# A nanobody against DvMF_0151, one mutant at a time

The target is the UPF0235 protein DvMF_0151 from Nitratidesulfovibrio. Its site is a patch of largely nonpolar strands, bordered by loops rich in charged residues.

Target sequence: MGLPDSARPEWAAPAGEGQWAVLVRAVPGARKSACEGTADGRLKVRLAAPAVDNKANKALEEFVASALGMRRNRVRLVSGHTSRLKKLIVESDVEPSWGLLGTCGK

Starting nanobody (VHH): EVQLLESGGGEVQPGGSLRLSCAASGFTLSTSSVSWYRQAPGKQREWVSVIFRSGFTDYAESVKGRFTISRDNAKNTLYLQMSSLRAEDTAVYYCAKEKRRGGTYTGTTGYYWGQGTLVTVKP

Predicted complex (target, then binder):
Amino acid sequence: MGLPDSARPEWAAPAGEGQWAVLVRAVPGARKSACEGTADGRLKVRLAAPAVDNKANKALEEFVASALGMRRNRVRLVSGHTSRLKKLIVESDVEPSWGLLGTCGK
Amino acid sequence: EVQLLESGGGEVQPGGSLRLSCAASGFTLSTSSVSWYRQAPGKQREWVSVIFRSGFTDYAESVKGRFTISRDNAKNTLYLQMSSLRAEDTAVYYCAKEKRRGGTYTGTTGYYWGQGTLVTVKP
Repeated sequence: MGLPDSARPEWAAPAGEGQWAVLVRAVPGARKSACEGTADGRLKVRLAAPAVDNKANKALEEFVASALGMRRNRVRLVSGHTSRLKKLIVESDVEPSWGLLGTCGK
Repeated sequence: EVQLLESGGGEVQPGGSLRLSCAASGFTLSTSSVSWYRQAPGKQREWVSVIFRSGFTDYAESVKGRFTISRDNAKNTLYLQMSSLRAEDTAVYYCAKEKRRGGTYTGTTGYYWGQGTLVTVKP
């Protein structure tokens, strides 16, 4: 028997009471938002939003919250507002089902 | 049985350095999340730092640039290198591991804790 395949992804970790950090590499300007797996220790997310101002940042929060089945206010961008290398905080008393971010945007 | 054993605490002058260790047993450190927390007298336990499976690290704002988390997978041990210590860093330092995936994690609930190691930064 092997170990379960459900190991926590490289890009997720606990970050305090009811909080989970998610490291993202964002690629704005896509036709459709989608998750593209792990790249360099980060969740790669293509966003159907322009690279300027806060539109891509808001789109990222909403897309990830929707993919995890959470209310939009449970996902907050906390670092990387002007960078493609971003950190999100997911607020949940239960560890999120990270596998849902492997299929987001299909 | 999951065990976490912190060590390396002590008294230090302001501006000094200490290296804390957290020896883990009963699970493999590199496939689990183990974090540093601290609790100052009269305060709630607060998160300090984490190392991701990827090797990326993250820190509370109050310790960024002064503390460095690392791990030695061969020894199954987590470290916290603390430098430029200040009086407000005085606390009992804990490492913590979540009891299971999908559980509830509020306050201190849902974690295995070590007994802690005291760091005192003299005034």

Every structure and binding effect here comes from computation, not measurement. Numbering runs sequentially along each chain rather than by an antibody scheme. Mutations are always in the binder, and each mutant is compared with the reference, the best design so far.

## CDR2 and the target's strands

Problem: Binder Asp58 forms a salt bridge with target Lys87. In CDR3, Gly102 has no regular partner and Thr104 grazes target Val94. Is the interaction likely to be reinforced by Asp58Glu, Gly102Asp and Thr104Asp together?

Solution: No, likely undermined. The mutant cannot be placed reliably on the target. Added negative charge may be unwelcome near the acidic loop around target Val94, but no single mutation can be blamed.

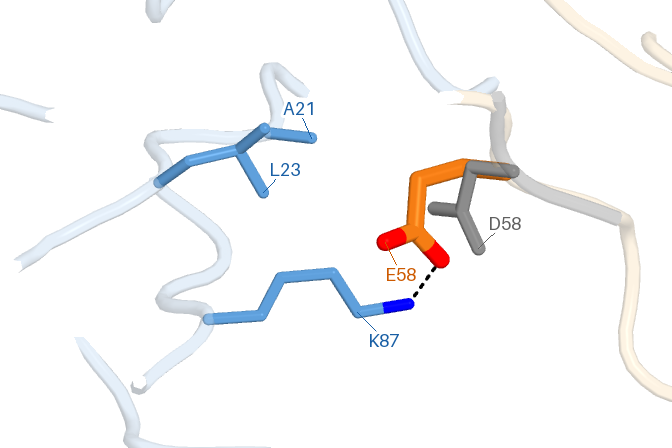
Asp58Glu beside target Ala21, Leu23 and Lys87, with the old side chain gray, the new one orange and target residues blue. Dashes in these pictures mark polar contacts in a single prediction; the discussion ignores those that don't recur across predictions.

Problem: Binder Phe52, in CDR2, rests against target Trp11, Ala12, Ala13, Ala21 and Leu23. Is binding gained or reduced with Phe52Tyr?

Solution: Greatly reduced, by prediction, and no dependable pose emerges. Tyrosine adds only a hydroxyl, so this nonpolar patch probably lacks either room or a partner for it.

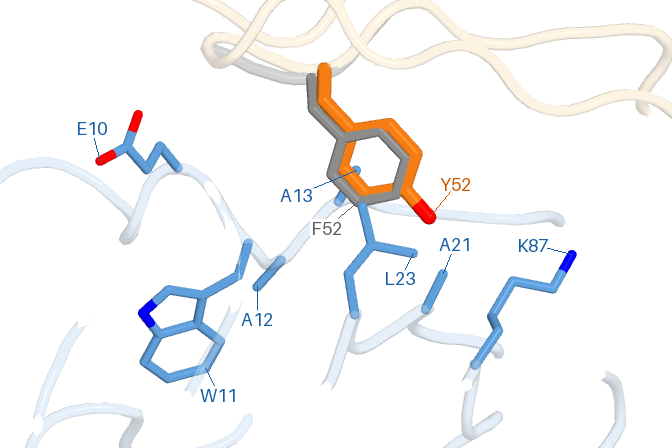
Phe52Tyr among target Trp11, Ala12, Ala13, Ala21 and Leu23.

Problem: Phe52 occupies that patch, Gly102 is free, and binder Tyr105 leans on target Trp20. Should Phe52Leu with Gly102Ala and Tyr105Glu be considered a gain-of-binding mutant?

Solution: No, it loses much of its predicted binding, and its placement is uncertain. Removing aromatic rings from the interface is a plausible cause, though the mutations are not separated here.

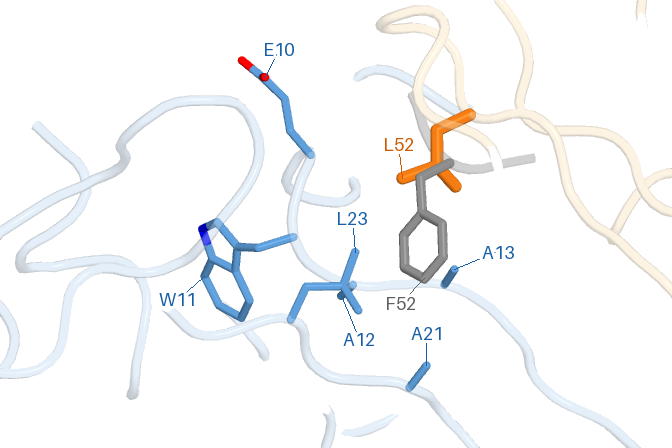
Phe52Leu among target Trp11, Ala12, Ala13, Ala21 and Leu23.

Problem: Suppose a charge replaces the ring that lies against target Trp11 and Leu23. Is the Phe52Glu mutant a stronger binder?

Solution: No, it is predicted to bind about as well, but in a different pose. Glu52 forms salt bridges with target Arg25 and Arg84, while sitting near the like charge of Asp40. The new pairings probably compensate for the lost ring, so this is no evidence that the original patch accepts a charge. The reference stays.

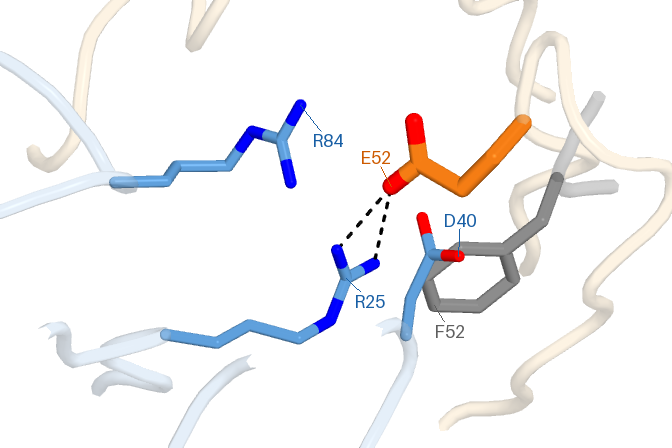
Phe52Glu with target Arg25, Asp40 and Arg84, the old binder laid onto the new pose.

Problem: Leucine is nonpolar, like the target patch under Phe52, but is not aromatic. Is the interaction likely to be reinforced by Phe52Leu alone?

Solution: No, likely undermined severely, with no trustworthy pose. This mutation does damage without help from CDR3, suggesting that nonpolar character is not enough here.

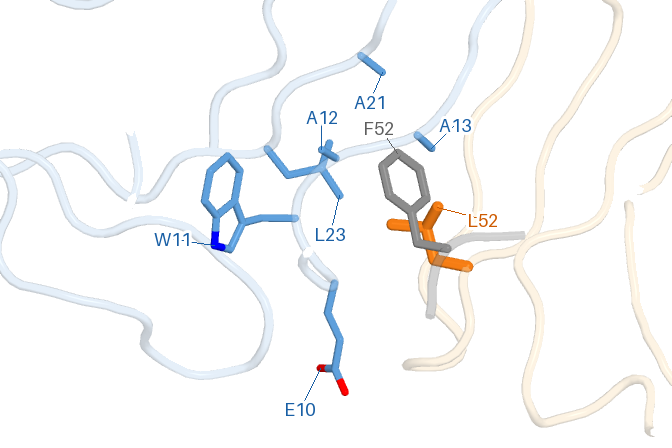
Phe52Leu beside target Glu10, Trp11, Ala12, Ala13, Ala21 and Leu23.

## CDR1 and its neighbouring loops

Problem: Binder Ser32, in CDR1, makes no lasting contact with the target. Is binding gained or reduced with Ser32His?

Solution: Neither; predicted binding is about unchanged, and the mutation is not kept. His32 finds no partner either. Elsewhere, binder Gly103 gains a backbone hydrogen bond with target Glu95, while binder Lys64 approaches the like charge of target Lys87, effects that may cancel.

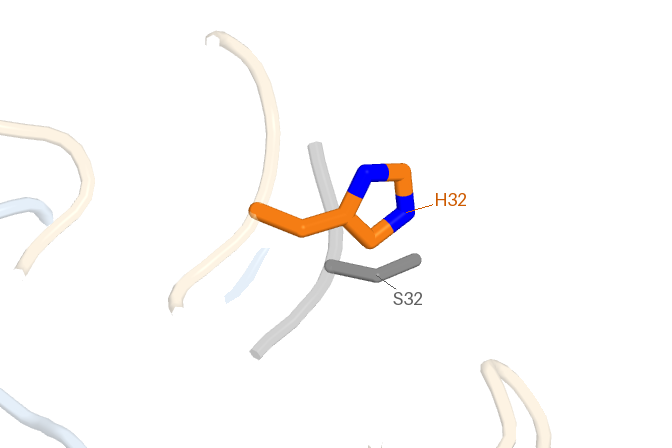
Ser32His, with no target residue close enough to draw.

Problem: Binder Glu98, in CDR3, forms a salt bridge with target Arg8 and touches Pro14. Should Glu98Ser be considered a gain-of-binding mutant?

Solution: No, it loses binding in the model. Ser98 hydrogen-bonds to target Asp5 and Arg8, and binder Thr106 meets target Glu17. These contacts apparently cannot replace the charge pair and the longer side chain's packing.

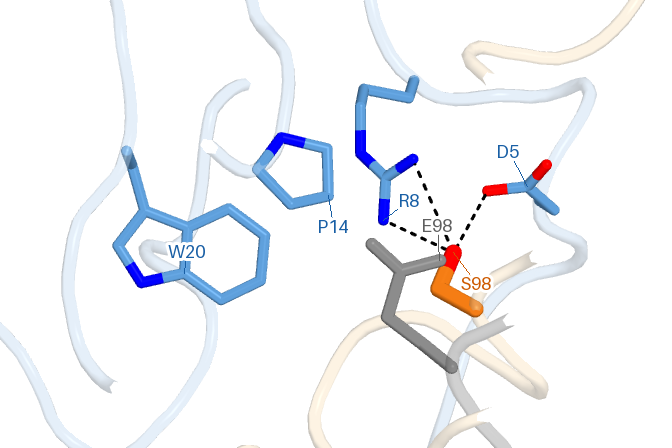
Glu98Ser with target Asp5, Arg8, Pro14 and Trp20.

Problem: Binder Ser54, in CDR2, brushes target Glu10 and Gly41. In CDR3, Gly103 skims target Glu95 and Gly107 has no consistent contact. Is the mutant combining Ser54Asp, Gly103Ala and Gly107Glu a stronger binder?

Solution: No, it is predicted to be far weaker, and its pose is unresolved. The new acids may repel the target's glutamates, or losing glycines may restrict how CDR3 bends.

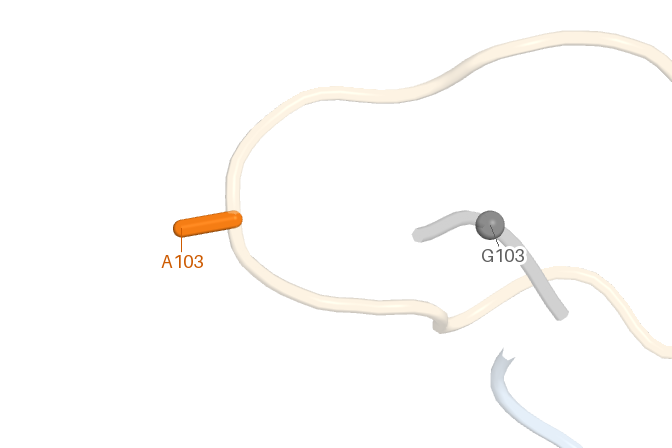
Gly103Ala laid onto the earlier design's pose, with no target residue close enough to draw.

Problem: Back in CDR2, Phe52 spans the patch from target Trp11 to Leu23. Is the interaction likely to be reinforced by Phe52Ile, which branches close to the backbone?

Solution: No, likely undermined badly, with no reliable placement. Since tyrosine and leucine also fail and glutamate shifts the binder, the original pose seems to need a flat, wholly nonpolar ring.

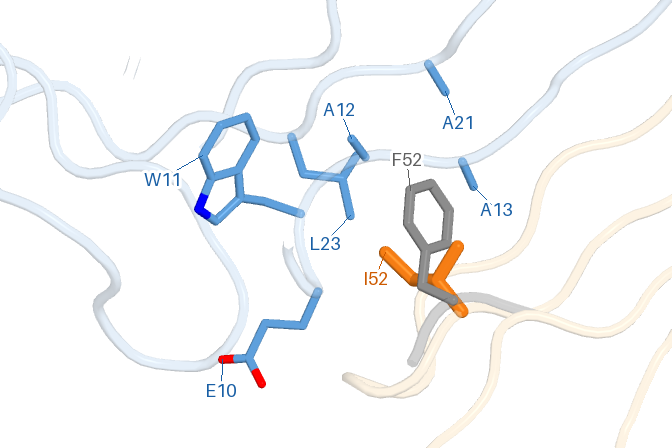
Phe52Ile among target Trp11, Ala12, Ala13, Ala21 and Leu23.

## CDR3 and the acidic rim

Problem: Binder Thr108 has no persistent partner on the target. Is binding gained or reduced with Thr108Arg?

Solution: Gained, by prediction, and this mutant becomes the reference. Arg108 only grazes target Asp93, and binder Ser33 loses its hydrogen bond to target Arg8. The contacts explain little, although longer-range attraction to the acidic rim is possible.

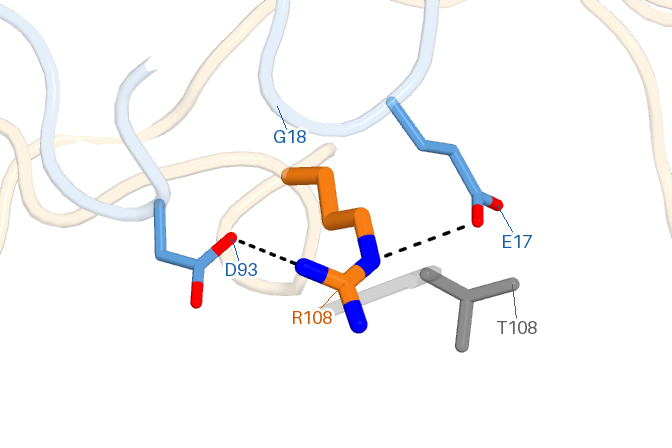
Thr108Arg with target Glu17, Gly18 and Asp93, the old binder laid onto the new pose.

Problem: Neighbouring Thr109 also lacks a regular contact. Should Thr109Val, which swaps a hydroxyl for a methyl, be considered a gain-of-binding mutant?

Solution: Yes, it gains predicted binding and joins Arg108 in the reference. The pose shifts, and Val109 nestles against target Trp20, Val94 and Glu95, with a backbone hydrogen bond to Asp93. Binder Ser33 regains its bond to target Arg8, binder Glu98 trades packing against Arg8 for Trp20, and binder Tyr111 reaches target Glu17. A nonpolar side chain probably settles more easily beside the tryptophan ring.

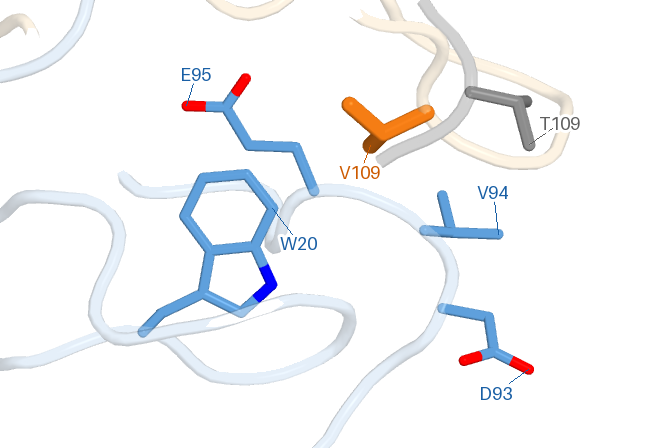
Thr109Val with target Trp20, Asp93, Val94 and Glu95.

## The strand face and its borders

Problem: Binder Asp58 still pairs with target Lys87, while Thr104 and Gly110 hold no lasting contacts in this reference. Is the mutant combining Asp58Phe, Thr104Tyr and Gly110Lys a stronger binder?

Solution: Yes, it is predicted to be far stronger, and all three mutations enter the reference. Phe58 spreads over target Ala21, Leu23, Val78, Lys87, Leu88 and Ile89. Tyr104 lies along target Glu95, Ser97 and Trp98 and hydrogen-bonds to the backbone of Gly99, while Lys110 finds no partner.

The pose shifts again. Binder Thr57, Lys64 and Tyr105 gain hydrogen bonds to target Lys87, Val78 and Glu95 respectively, while binder Ser33 and Arg53 lose theirs to target Arg8. Surface buried by the new rings probably outweighs the lost salt bridge, but this mutant cannot apportion the credit.

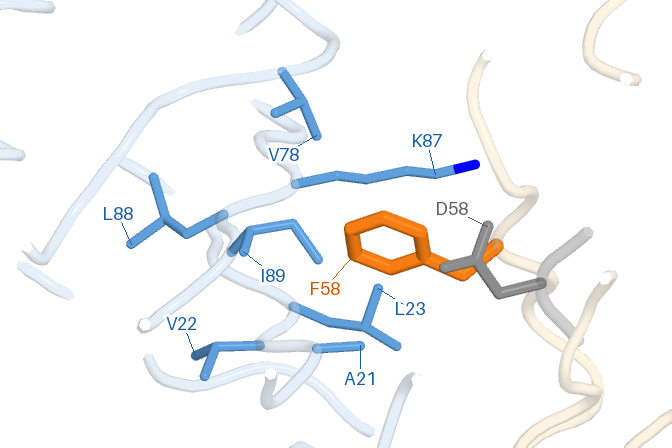
Asp58Phe with target Ala21, Leu23, Val78, Lys87, Leu88 and Ile89.

Problem: Phe58 now covers that strand face, Arg108 brushes target Glu17, and Val109 sits against target Pro14 and Trp20. Is the interaction likely to be reinforced by Phe58Met, Arg108Asn and Val109Trp?

Solution: No, likely undermined by a wide margin. Met58 keeps only target Ala21, Lys87 and Ile89, Asn108 is unengaged, and Trp109 lies against target Arg8 and Glu95 instead. Binder Tyr104 loses its packing with target Glu95, and Tyr105 its backbone pairing there. Poorer fit in either loop could be responsible.

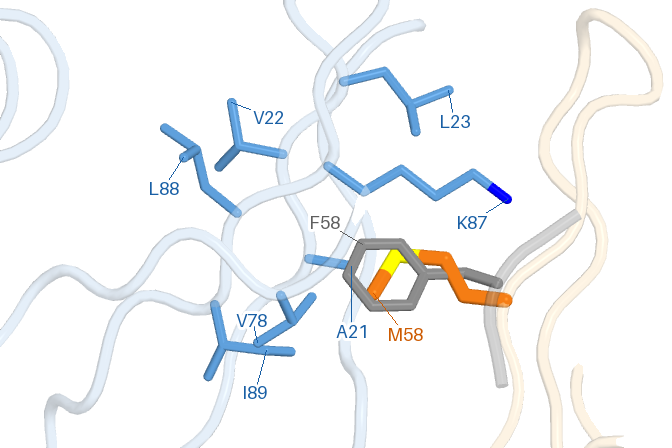
Phe58Met with target Ala21, Leu23, Val78, Lys87 and Ile89.

Problem: Consider Phe58 alone, stretching from target Ala21 and Leu23 across to Ile89. Is binding gained or reduced with Phe58Leu?

Solution: Sharply reduced, in the model. Leu58 retains only target Lys87, and binder Lys64 loses its hydrogen bond to the backbone of target Val78. Leucine apparently leaves the nonpolar face uncovered.

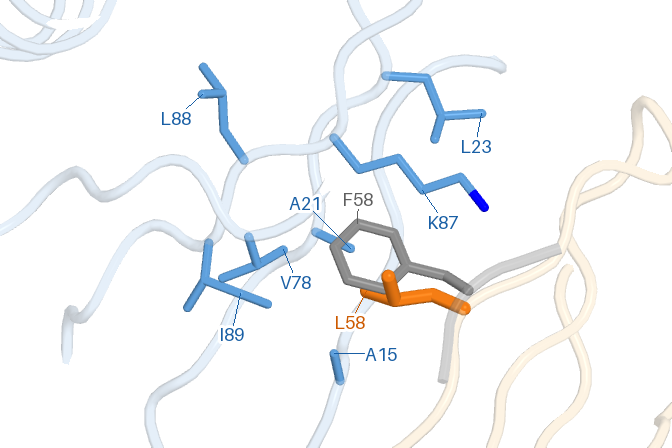
Phe58Leu with target Ala21, Leu23, Val78, Lys87 and Ile89.

Problem: Now leucine's isomer replaces the ring on the same face. Should Phe58Ile be considered a gain-of-binding mutant?

Solution: No, the predicted effect is about neutral, and Phe58 stays. Ile58 holds target Ala21, Leu23 and Lys87, so a ring is not essential here. Shape may be what counts, since phenylalanine and isoleucine reach Leu23 while leucine and methionine do not.

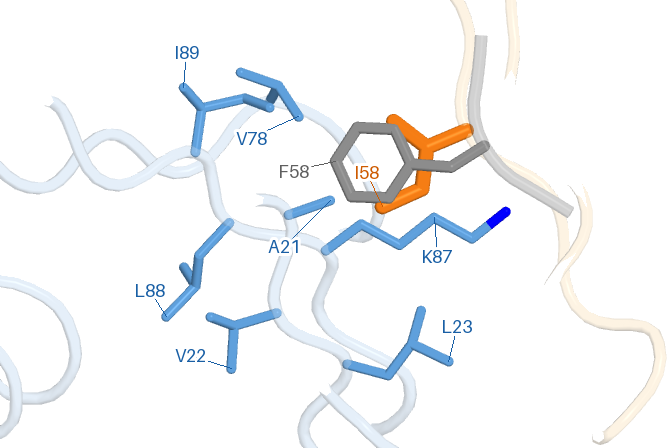
Phe58Ile with target Ala21, Leu23, Val78, Lys87 and Ile89.

Problem: A small polar side chain takes Phe58's place over target Leu23 and its neighbours. Is the Phe58Ser mutant a stronger binder?

Solution: No, it is expected to be far weaker. Ser58 scarcely reaches target Ala21 and Lys87. Binder Arg53 recovers its bond to target Arg8, but binder Tyr105 loses its backbone pairing with target Glu95. Serine is probably too small and polar to cover this face.

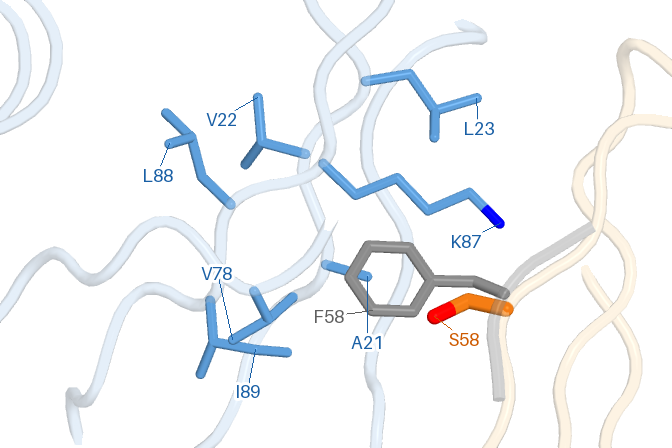
Phe58Ser with target Ala21, Leu23, Val78, Lys87 and Ile89.

Problem: Binder Ser33 and Val50 lightly touch target Ala13, and binder Phe56 rests against target Leu23 and Arg42. Is the interaction likely to be reinforced by Ser33Asp, Val50Ala and Phe56Arg?

Solution: No, likely undermined heavily, and no credible pose is found. Arg56 might repel target Arg42, while the other mutations add charge and remove bulk near a nonpolar patch. Their separate effects are unknown.

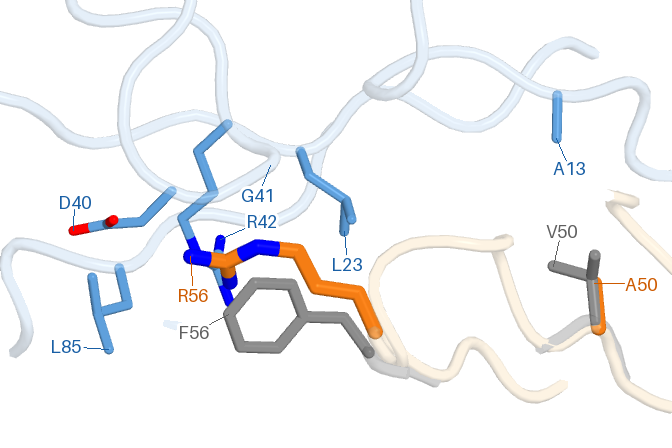
Phe56Arg and Val50Ala laid onto the earlier design's pose, with target Ala13, Leu23, Asp40 and Arg42.

## What this target wants

The best design carries Asp58Phe, Thr104Tyr, Thr108Arg, Thr109Val and Gly110Lys. Its interface is modelled with confidence, and it is predicted to bind far better than the starting nanobody.

Final sequence: EVQLLESGGGEVQPGGSLRLSCAASGFTLSTSSVSWYRQAPGKQREWVSVIFRSGFTFYAESVKGRFTISRDNAKNTLYLQMSSLRAEDTAVYYCAKEKRRGGYYTGRVKYYWGQGTLVTVKP

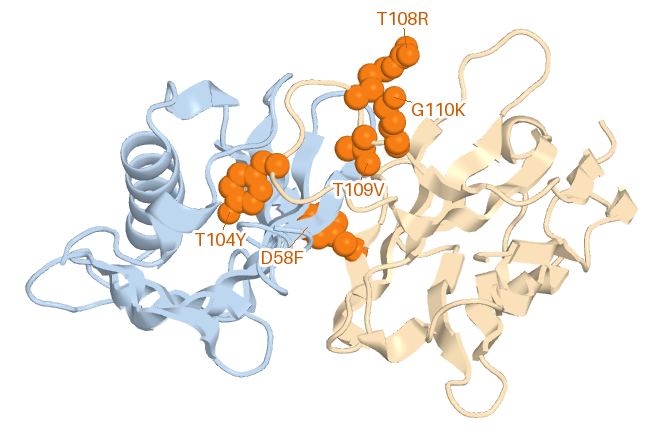
The final complex, with the target pale blue, the binder pale orange and side chains that differ from the start as orange spheres.

The predictions favor a nonpolar CDR2 fitted closely to the target's strands. That means phenylalanine at binder position 52 and phenylalanine or isoleucine at 58, joining Phe56 around target Leu23.

In CDR3, they favor glutamate at 98 to pair with target Arg8, valine at 109 beside target Trp20, and arginine at 108, for less clear reasons. Binder Tyr104 and Tyr105 line the loop around target Glu95, though their individual contributions are untested.

They argue against tyrosine, leucine or isoleucine at 52, leucine or serine at 58, and serine at 98. Extra acids in CDR3, tryptophan at 109 and arginine at 56 also deserve caution, although each appears only alongside other mutations.